# Fitting a nanobody to a citrate lyase acyl carrier protein

A phenylalanine on a beta strand is the only aromatic residue at this site on the citrate lyase acyl carrier protein from Phytoplasma. Around it lie leucines, glutamines and scattered charges. The binder was a 120-residue nanobody, numbered sequentially along its chain. Every structure and binding outcome here was computed rather than measured.

Target sequence: MINNNKSNPIIKRAFCGSLNSSDCLVTIEPNLADIIQIFIQSPFEKQFGEQMRTLTLKILKDNNVTSCKVLIQDQGALEIVLKSRILVALERSKS

Starting nanobody: EVQLVESGGGLVQPGGSLRLSCTTSTSSFSRYIMGWYRQAPGKQRELVASISDGGNAIYADSMKGRFTISRDNARNTVFLEMNNLTTEDTAVYYCNAMLEEDPGEQYEYWGQGTQVTVSS

This is the structural model for those sequences.
Amino acid sequence: MINNNKSNPIIKRAFCGSLNSSDCLVTIEPNLADIIQIFIQSPFEKQFGEQMRTLTLKILKDNNVTSCKVLIQDQGALEIVLKSRILVALERSKS
Amino acid sequence: EVQLVESGGGLVQPGGSLRLSCTTSTSSFSRYIMGWYRQAPGKQRELVASISDGGNAIYADSMKGRFTISRDNARNTVFLEMNNLTTEDTAVYYCNAMLEEDPGEQYEYWGQGTQVTVSS
């Protein structure tokens, strides 16, 4: 039995969003290690950092990503904004 | 093509200060998100600070209070003022510029880096 399905790899560094209030800047890039690494810089990391990390990991896994680095520079983004920025940055990193 | 030229690195004693500069000749400098990253030997490149086109700054937690990012759009220059330096700050520091012209049309540029060495 041969499995020809591959993960949907990150091939280039790409970003989405801004550093404006209530927004976030999400940057995704390839990782030489075969793992997902998530780095979060937020004034609300103690309150919402675990939620942001869990959401980010879910989005990446749902999109068959097994390896990347994600940097989230948050300035108070609502969850729906963060999700949107991750999805767009992810799409940009594959093309 | 945007060229980023860093300067201001060097050797400094612990407790000392340095000011890094990064200059570009592009006429669209004011539209870029500018940033400083650093990479110590054997470590991953990490964010130090970023500053938006509107002047909003964000810092990596370990730099907060010691480092200040600023920009001078009239001179196409971004700065990093580094104070109370320790040996843990020894690294090559890279200037970064990011721009989205139209949806999906992204540009990102890196400088060649400037060495900062903190040693007694």

Each round applied its swaps to the best design so far and was compared with that design.

## Round 1: S52M + E100Y

The predicted binding outlook for S52M + E100Y was strongly negative. The binder's Ser52, in CDR2, had rested against target Leu19, while Glu100, in CDR3, formed a salt bridge with target Arg92. The variant had no reliable pose. Added bulk or lost charge could have been responsible.

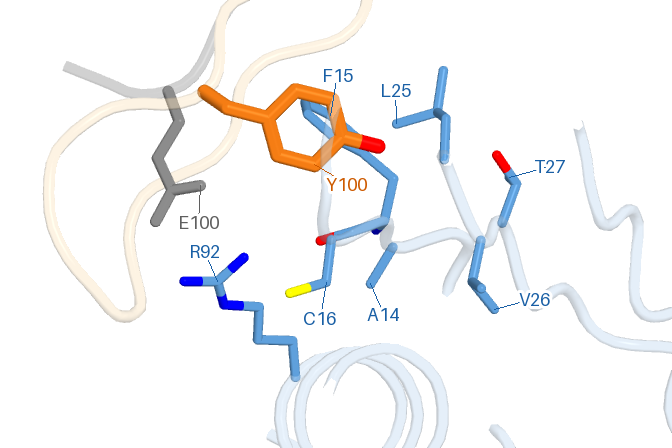
E100Y overlaid on the earlier pose near target Phe15 and Arg92, with the old side chain gray, the new one orange and target residues blue. These views use one predicted model apiece and draw its polar contacts as dashes; a bond that most other predictions lack is treated as absent in the text.

## Round 2: I33D + S50L

With I33D + S50L, the nanobody was predicted to rank far below the starting design, and no convincing complex emerged. Its CDR1 Ile33 had packed against target Leu25, and its CDR2 Ser50 had hydrogen-bonded to target Gln73. Both swaps plausibly mismatched their partners, putting charge beside a hydrocarbon and removing a bonding hydroxyl.

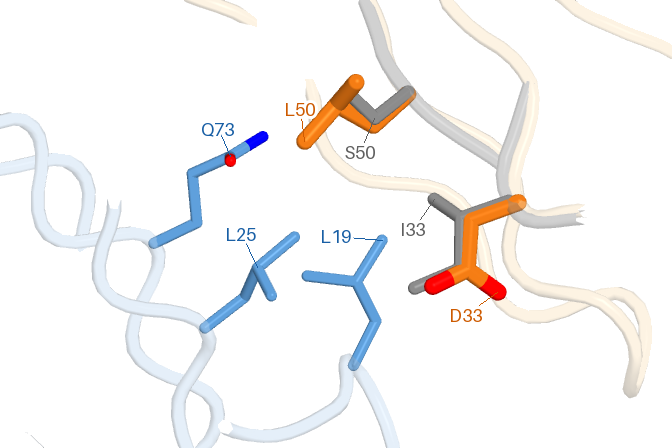
I33D + S50L overlaid on the earlier pose, with target Leu19, Leu25 and Gln73.

## Round 3: I33L + I58Y

The I33L + I58Y variant was expected to bind worse. Binder residue 33 shifted from the target's Leu25 to its Leu19. In CDR2, Ile58 had touched target Leu19, Gln41 and Gln73, but tyrosine kept only Gln41. Framework hydrogen bonds to target Lys69 and Gln41 also disappeared, suggesting that the whole nanobody had shifted.

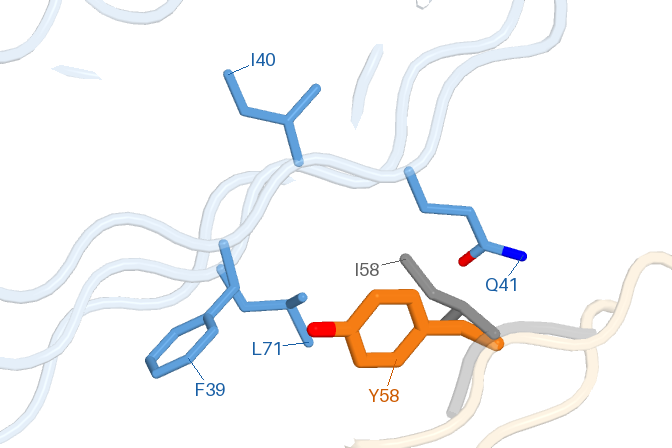
I58Y near target Gln41 and Leu71, with the old binder overlaid on the new pose.

## Round 4: G54D

For G54D, the computed outlook was positive, and the swap was kept. The binder's CDR2 glycine had made no consistent contact, and aspartate only grazed target Asn20. A polar side chain suits that neighbor, but so faint a contact hardly explains the gain.

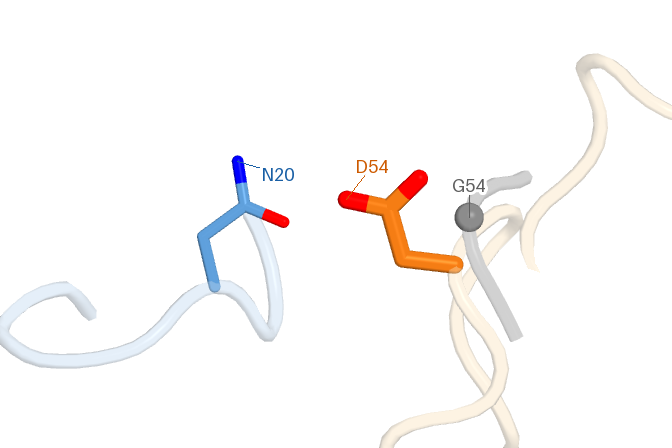
G54D beside target Asn20.

## Round 5: S52G + M98L

Adding S52G + M98L lifted the predicted ranking above the best design so far, and both swaps carried forward. In CDR3, Met98 had packed on target Phe15, and leucine reached target Leu25 too. Gly52 merely brushed target Leu19, whose backbone gained a hydrogen bond from binder Asn56. Either fuller hydrophobic packing or a better-seated CDR2 may have helped.

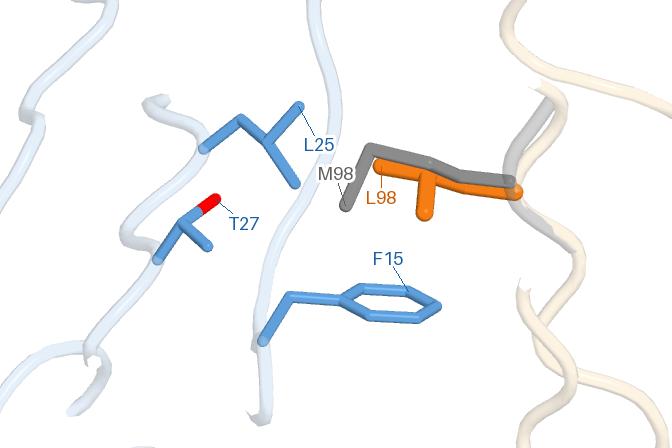
M98L with target Phe15, Leu25 and Thr27.

## Round 6: D54T

The D54T variant was predicted to bind about as well and was not adopted. The binder's Asp54 had skimmed target Leu19 and Asn20, whereas threonine hydrogen-bonded to Asn20. Negative charge was apparently unnecessary here.

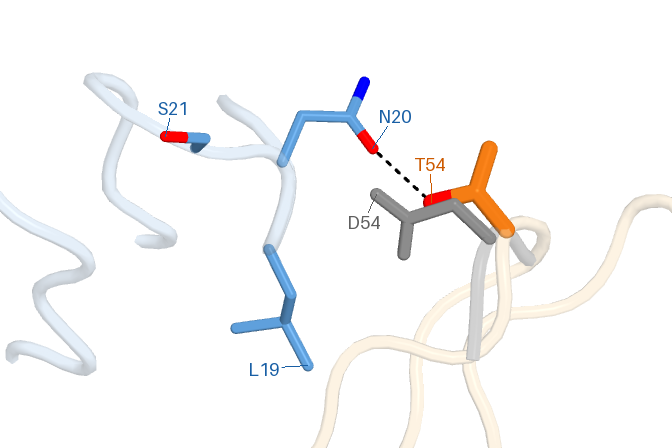
D54T beside target Leu19, Asn20 and Ser21.

## Round 7: L98V

The modelled outlook for L98V was neutral, so leucine stayed. The binder's shorter valine held on to target Phe15 but lost Leu25. That contact seemed dispensable, which cautions against crediting it for the gain in round 5.

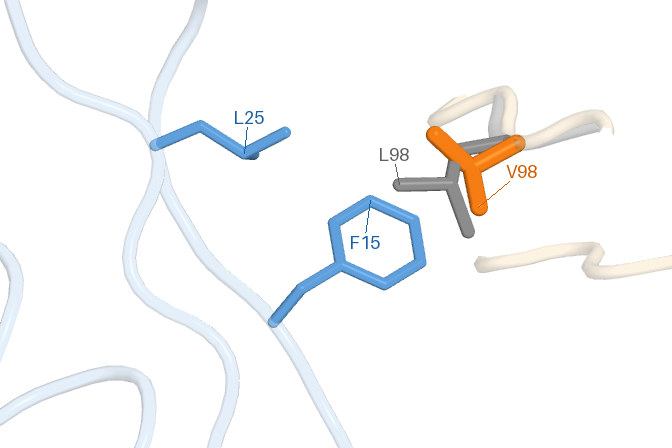
L98V with target Phe15 and Leu25.

## Round 8: I58T + E100A

With I58T + E100A, the nanobody fell far below the best design so far in predicted binding and had no dependable pose. Threonine made binder position 58 smaller and more polar beside target Leu19, Gln41 and Gln73. Alanine removed the charge that paired with target Arg92. Either could have mattered.

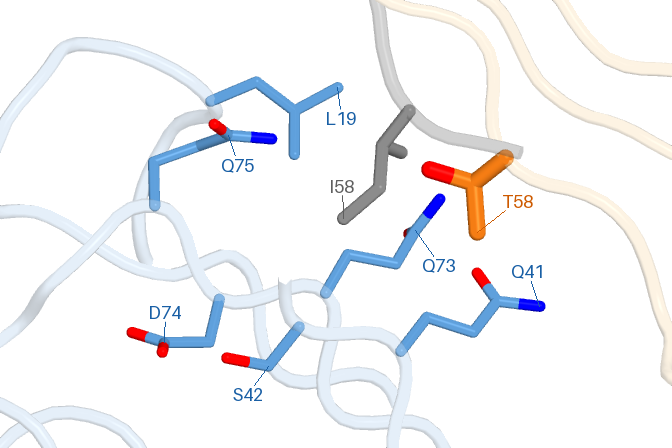
I58T with target Leu19, Gln41, Gln73 and their neighbors.

## Round 9: G52R + I58D

The G52R + I58D variant was expected to bind far worse, and its placement was uncertain. The binder's Gly52 and Ile58 had both bordered target Leu19. Arginine may have crowded that loop, while aspartate put a charge where a hydrocarbon had packed.

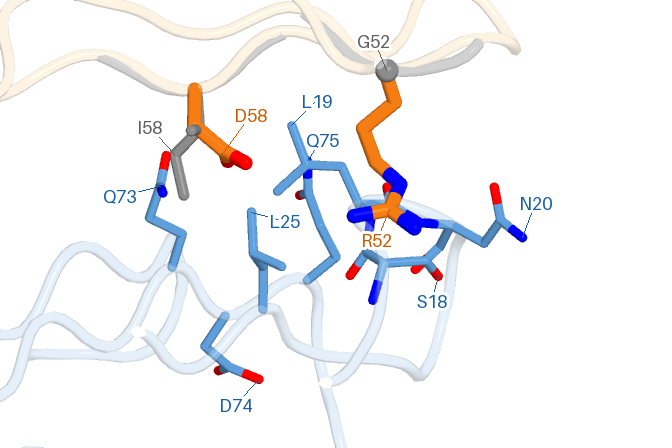
G52R + I58D overlaid on the earlier pose, near target Leu19, Gln73 and Asp74.

## Round 10: E100L

The predicted outlook for E100L was sharply negative, with no credible pose. Leucine could not replace the binder's salt bridge to target Arg92. This lone swap pointed to the charge pair as an anchor, and its loss would also account for rounds 1 and 8.

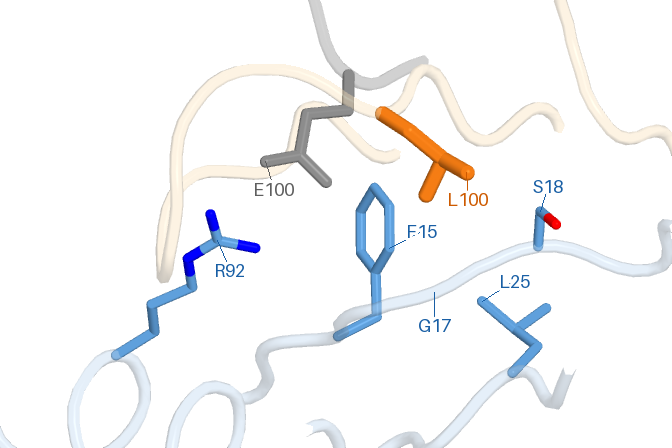
E100L overlaid on the earlier pose, near target Phe15, Leu25 and Arg92.

## Round 11: Y107K

With Y107K, the nanobody was predicted to rank alongside the best design so far, which stood. Tyrosine and lysine at this CDR3 position both only brushed target Phe15, probably too lightly for their different chemistry to matter.

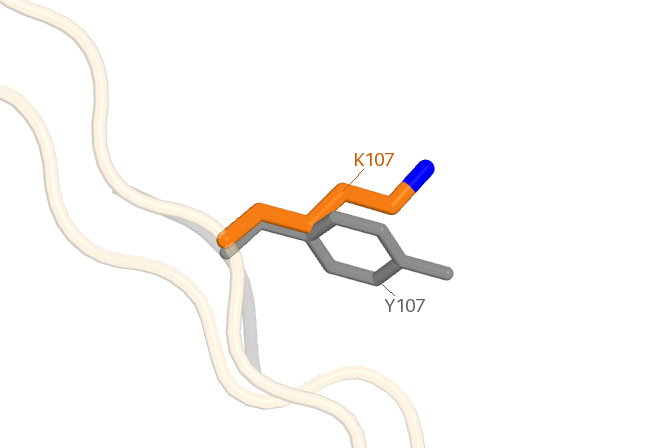
Y107K, with no target residue close enough to draw.

## Round 12: I33N + S50Q

The I33N + S50Q variant was modelled to bind far worse. The binder's Ile33 had packed against target Leu19 and Leu25, but asparagine made no lasting contact. Gln50 preserved the hydrogen bond to target Gln73 and added packing there and on Leu19, while framework bonds to target Gln37 and Gln41 vanished. Lost hydrophobic contact was a plausible cause, though the longer glutamine may also have displaced the binder.

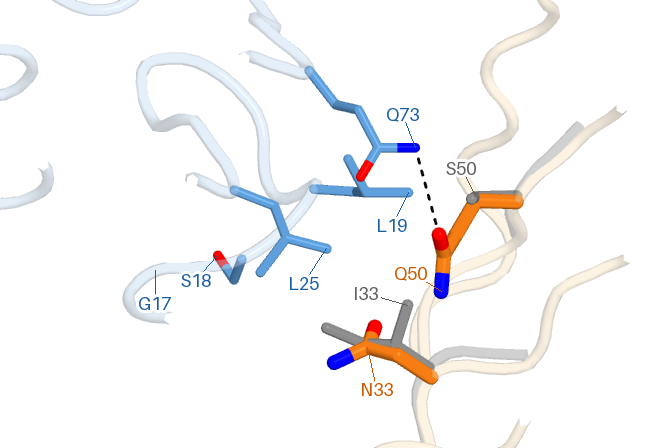
I33N + S50Q with target Leu19, Leu25 and Gln73.

## Round 13: I33F + G52L

For I33F + G52L, the computed outlook was strongly negative, and no trustworthy pose appeared. Both swaps enlarged binder residues next to target Leu19. Hydrophobic character alone was not enough, perhaps because space was tight.

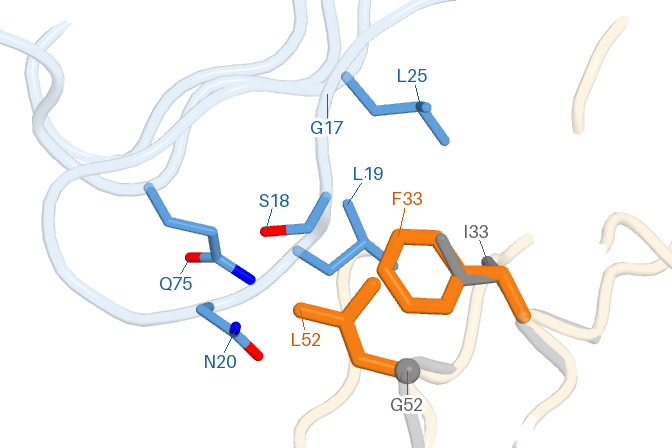
I33F + G52L overlaid on the earlier pose, near target Leu19, Asn20 and Leu25.

## Round 14: A57S + G104D

With A57S + G104D, the nanobody rose above the best design so far in predicted binding, and both swaps were kept. In CDR2, Ala57 had grazed target Gln75, and serine bonded to it through a backbone hydrogen bond. In CDR3, Gly104 had brushed target Arg92, yet aspartate made no stable contact.

Instead, the binder's Pro103 backbone and Gln106 gained hydrogen bonds to that arginine, with Gln106 giving up its bond to target Phe15's backbone. The benefit may have come from subtly reshaped loops, though neither swap was tested alone.

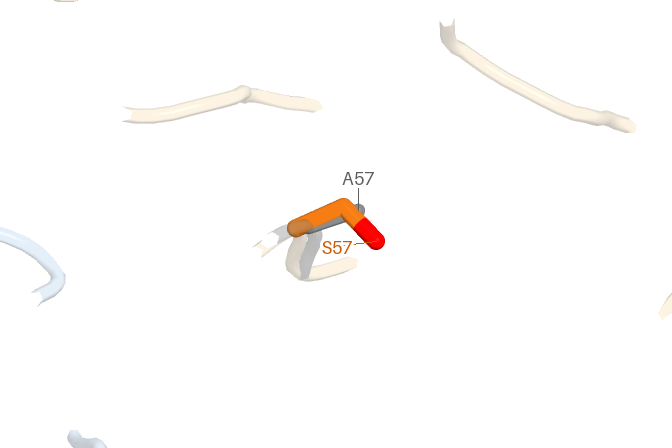
A57S, with no target residue close enough to draw.

## Round 15: D54E + I58L

The D54E + I58L variant was expected to bind about equally well and was set aside. The binder's Glu54 lay against target Asn20, as aspartate had. Leu58 lost target Leu19 but retained Gln41 and Gln73, suggesting that a similarly sized aliphatic side chain sufficed.

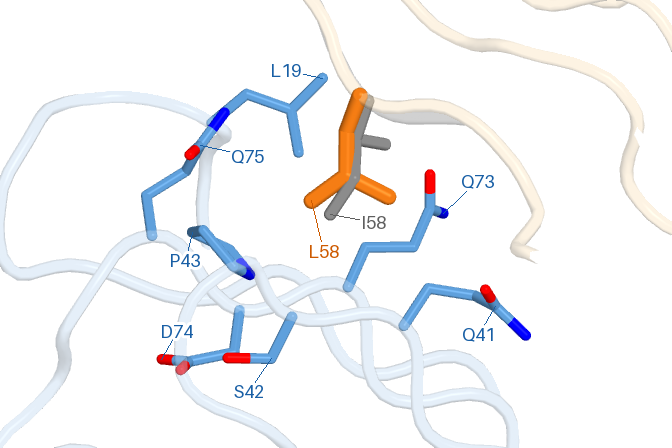
I58L with target Leu19, Gln41, Gln73 and their neighbors.

## Round 16: I51L + D53Q

The predicted outlook for I51L + D53Q was neutral, and neither CDR2 swap was retained. Binder residue 51 still only skimmed target Leu19, and residue 53 lost a faint contact with target Asn20. Both seemed peripheral.

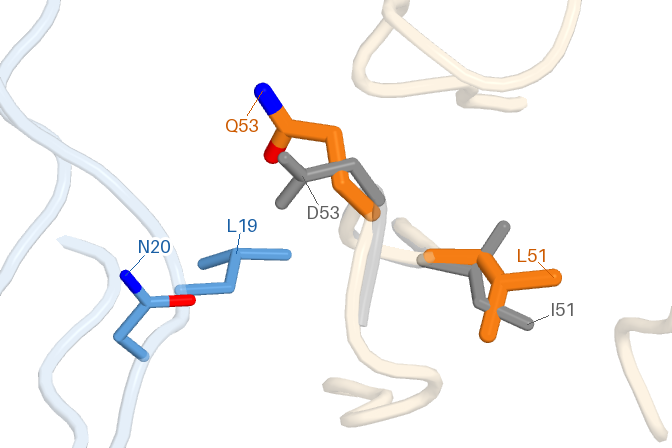
I51L + D53Q near target Leu19 and Asn20.

## The best design

The overall best came from round 14 and carried S52G + G54D + A57S + M98L + G104D. It was predicted to bind far better than the start, with a confidently modelled interface.

Final nanobody: EVQLVESGGGLVQPGGSLRLSCTTSTSSFSRYIMGWYRQAPGKQRELVASIGDDGNSIYADSMKGRFTISRDNARNTVFLEMNNLTTEDTAVYYCNALLEEDPDEQYEYWGQGTQVTVSS

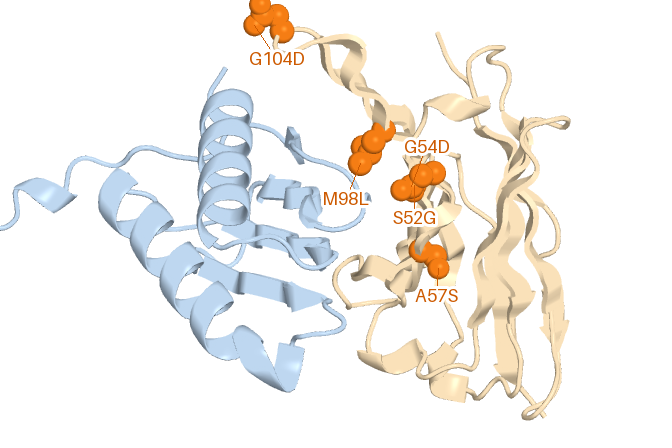
The final complex, with the target pale blue, the binder pale orange and side chains that differ from the start as orange spheres.

## What this target wants

Most clearly, the predictions favor glutamate at binder position 100, paired with target Arg92. Around the target's Phe15, Leu19 and Leu25, they favor moderate aliphatic side chains: isoleucine at binder position 33, leucine or valine at 98, and isoleucine or leucine at 58, which also meets target Gln41 and Gln73. They lean toward small residues at binder positions 50 and 52, with Ser50 bonding to target Gln73, and a polar one at 54 beside target Asn20.

The binder's Tyr37, Glu108 and Trp110 gathered around target Arg13, its Arg45 paired with target Glu29, and its Leu47 packed on target Leu71. These were never varied, so their importance remains untested.

The predictions argue against removing the acid at binder position 100. They also discourage bulk at 52 and polar or aromatic replacements at 33 and 58, though that evidence came entirely from paired swaps.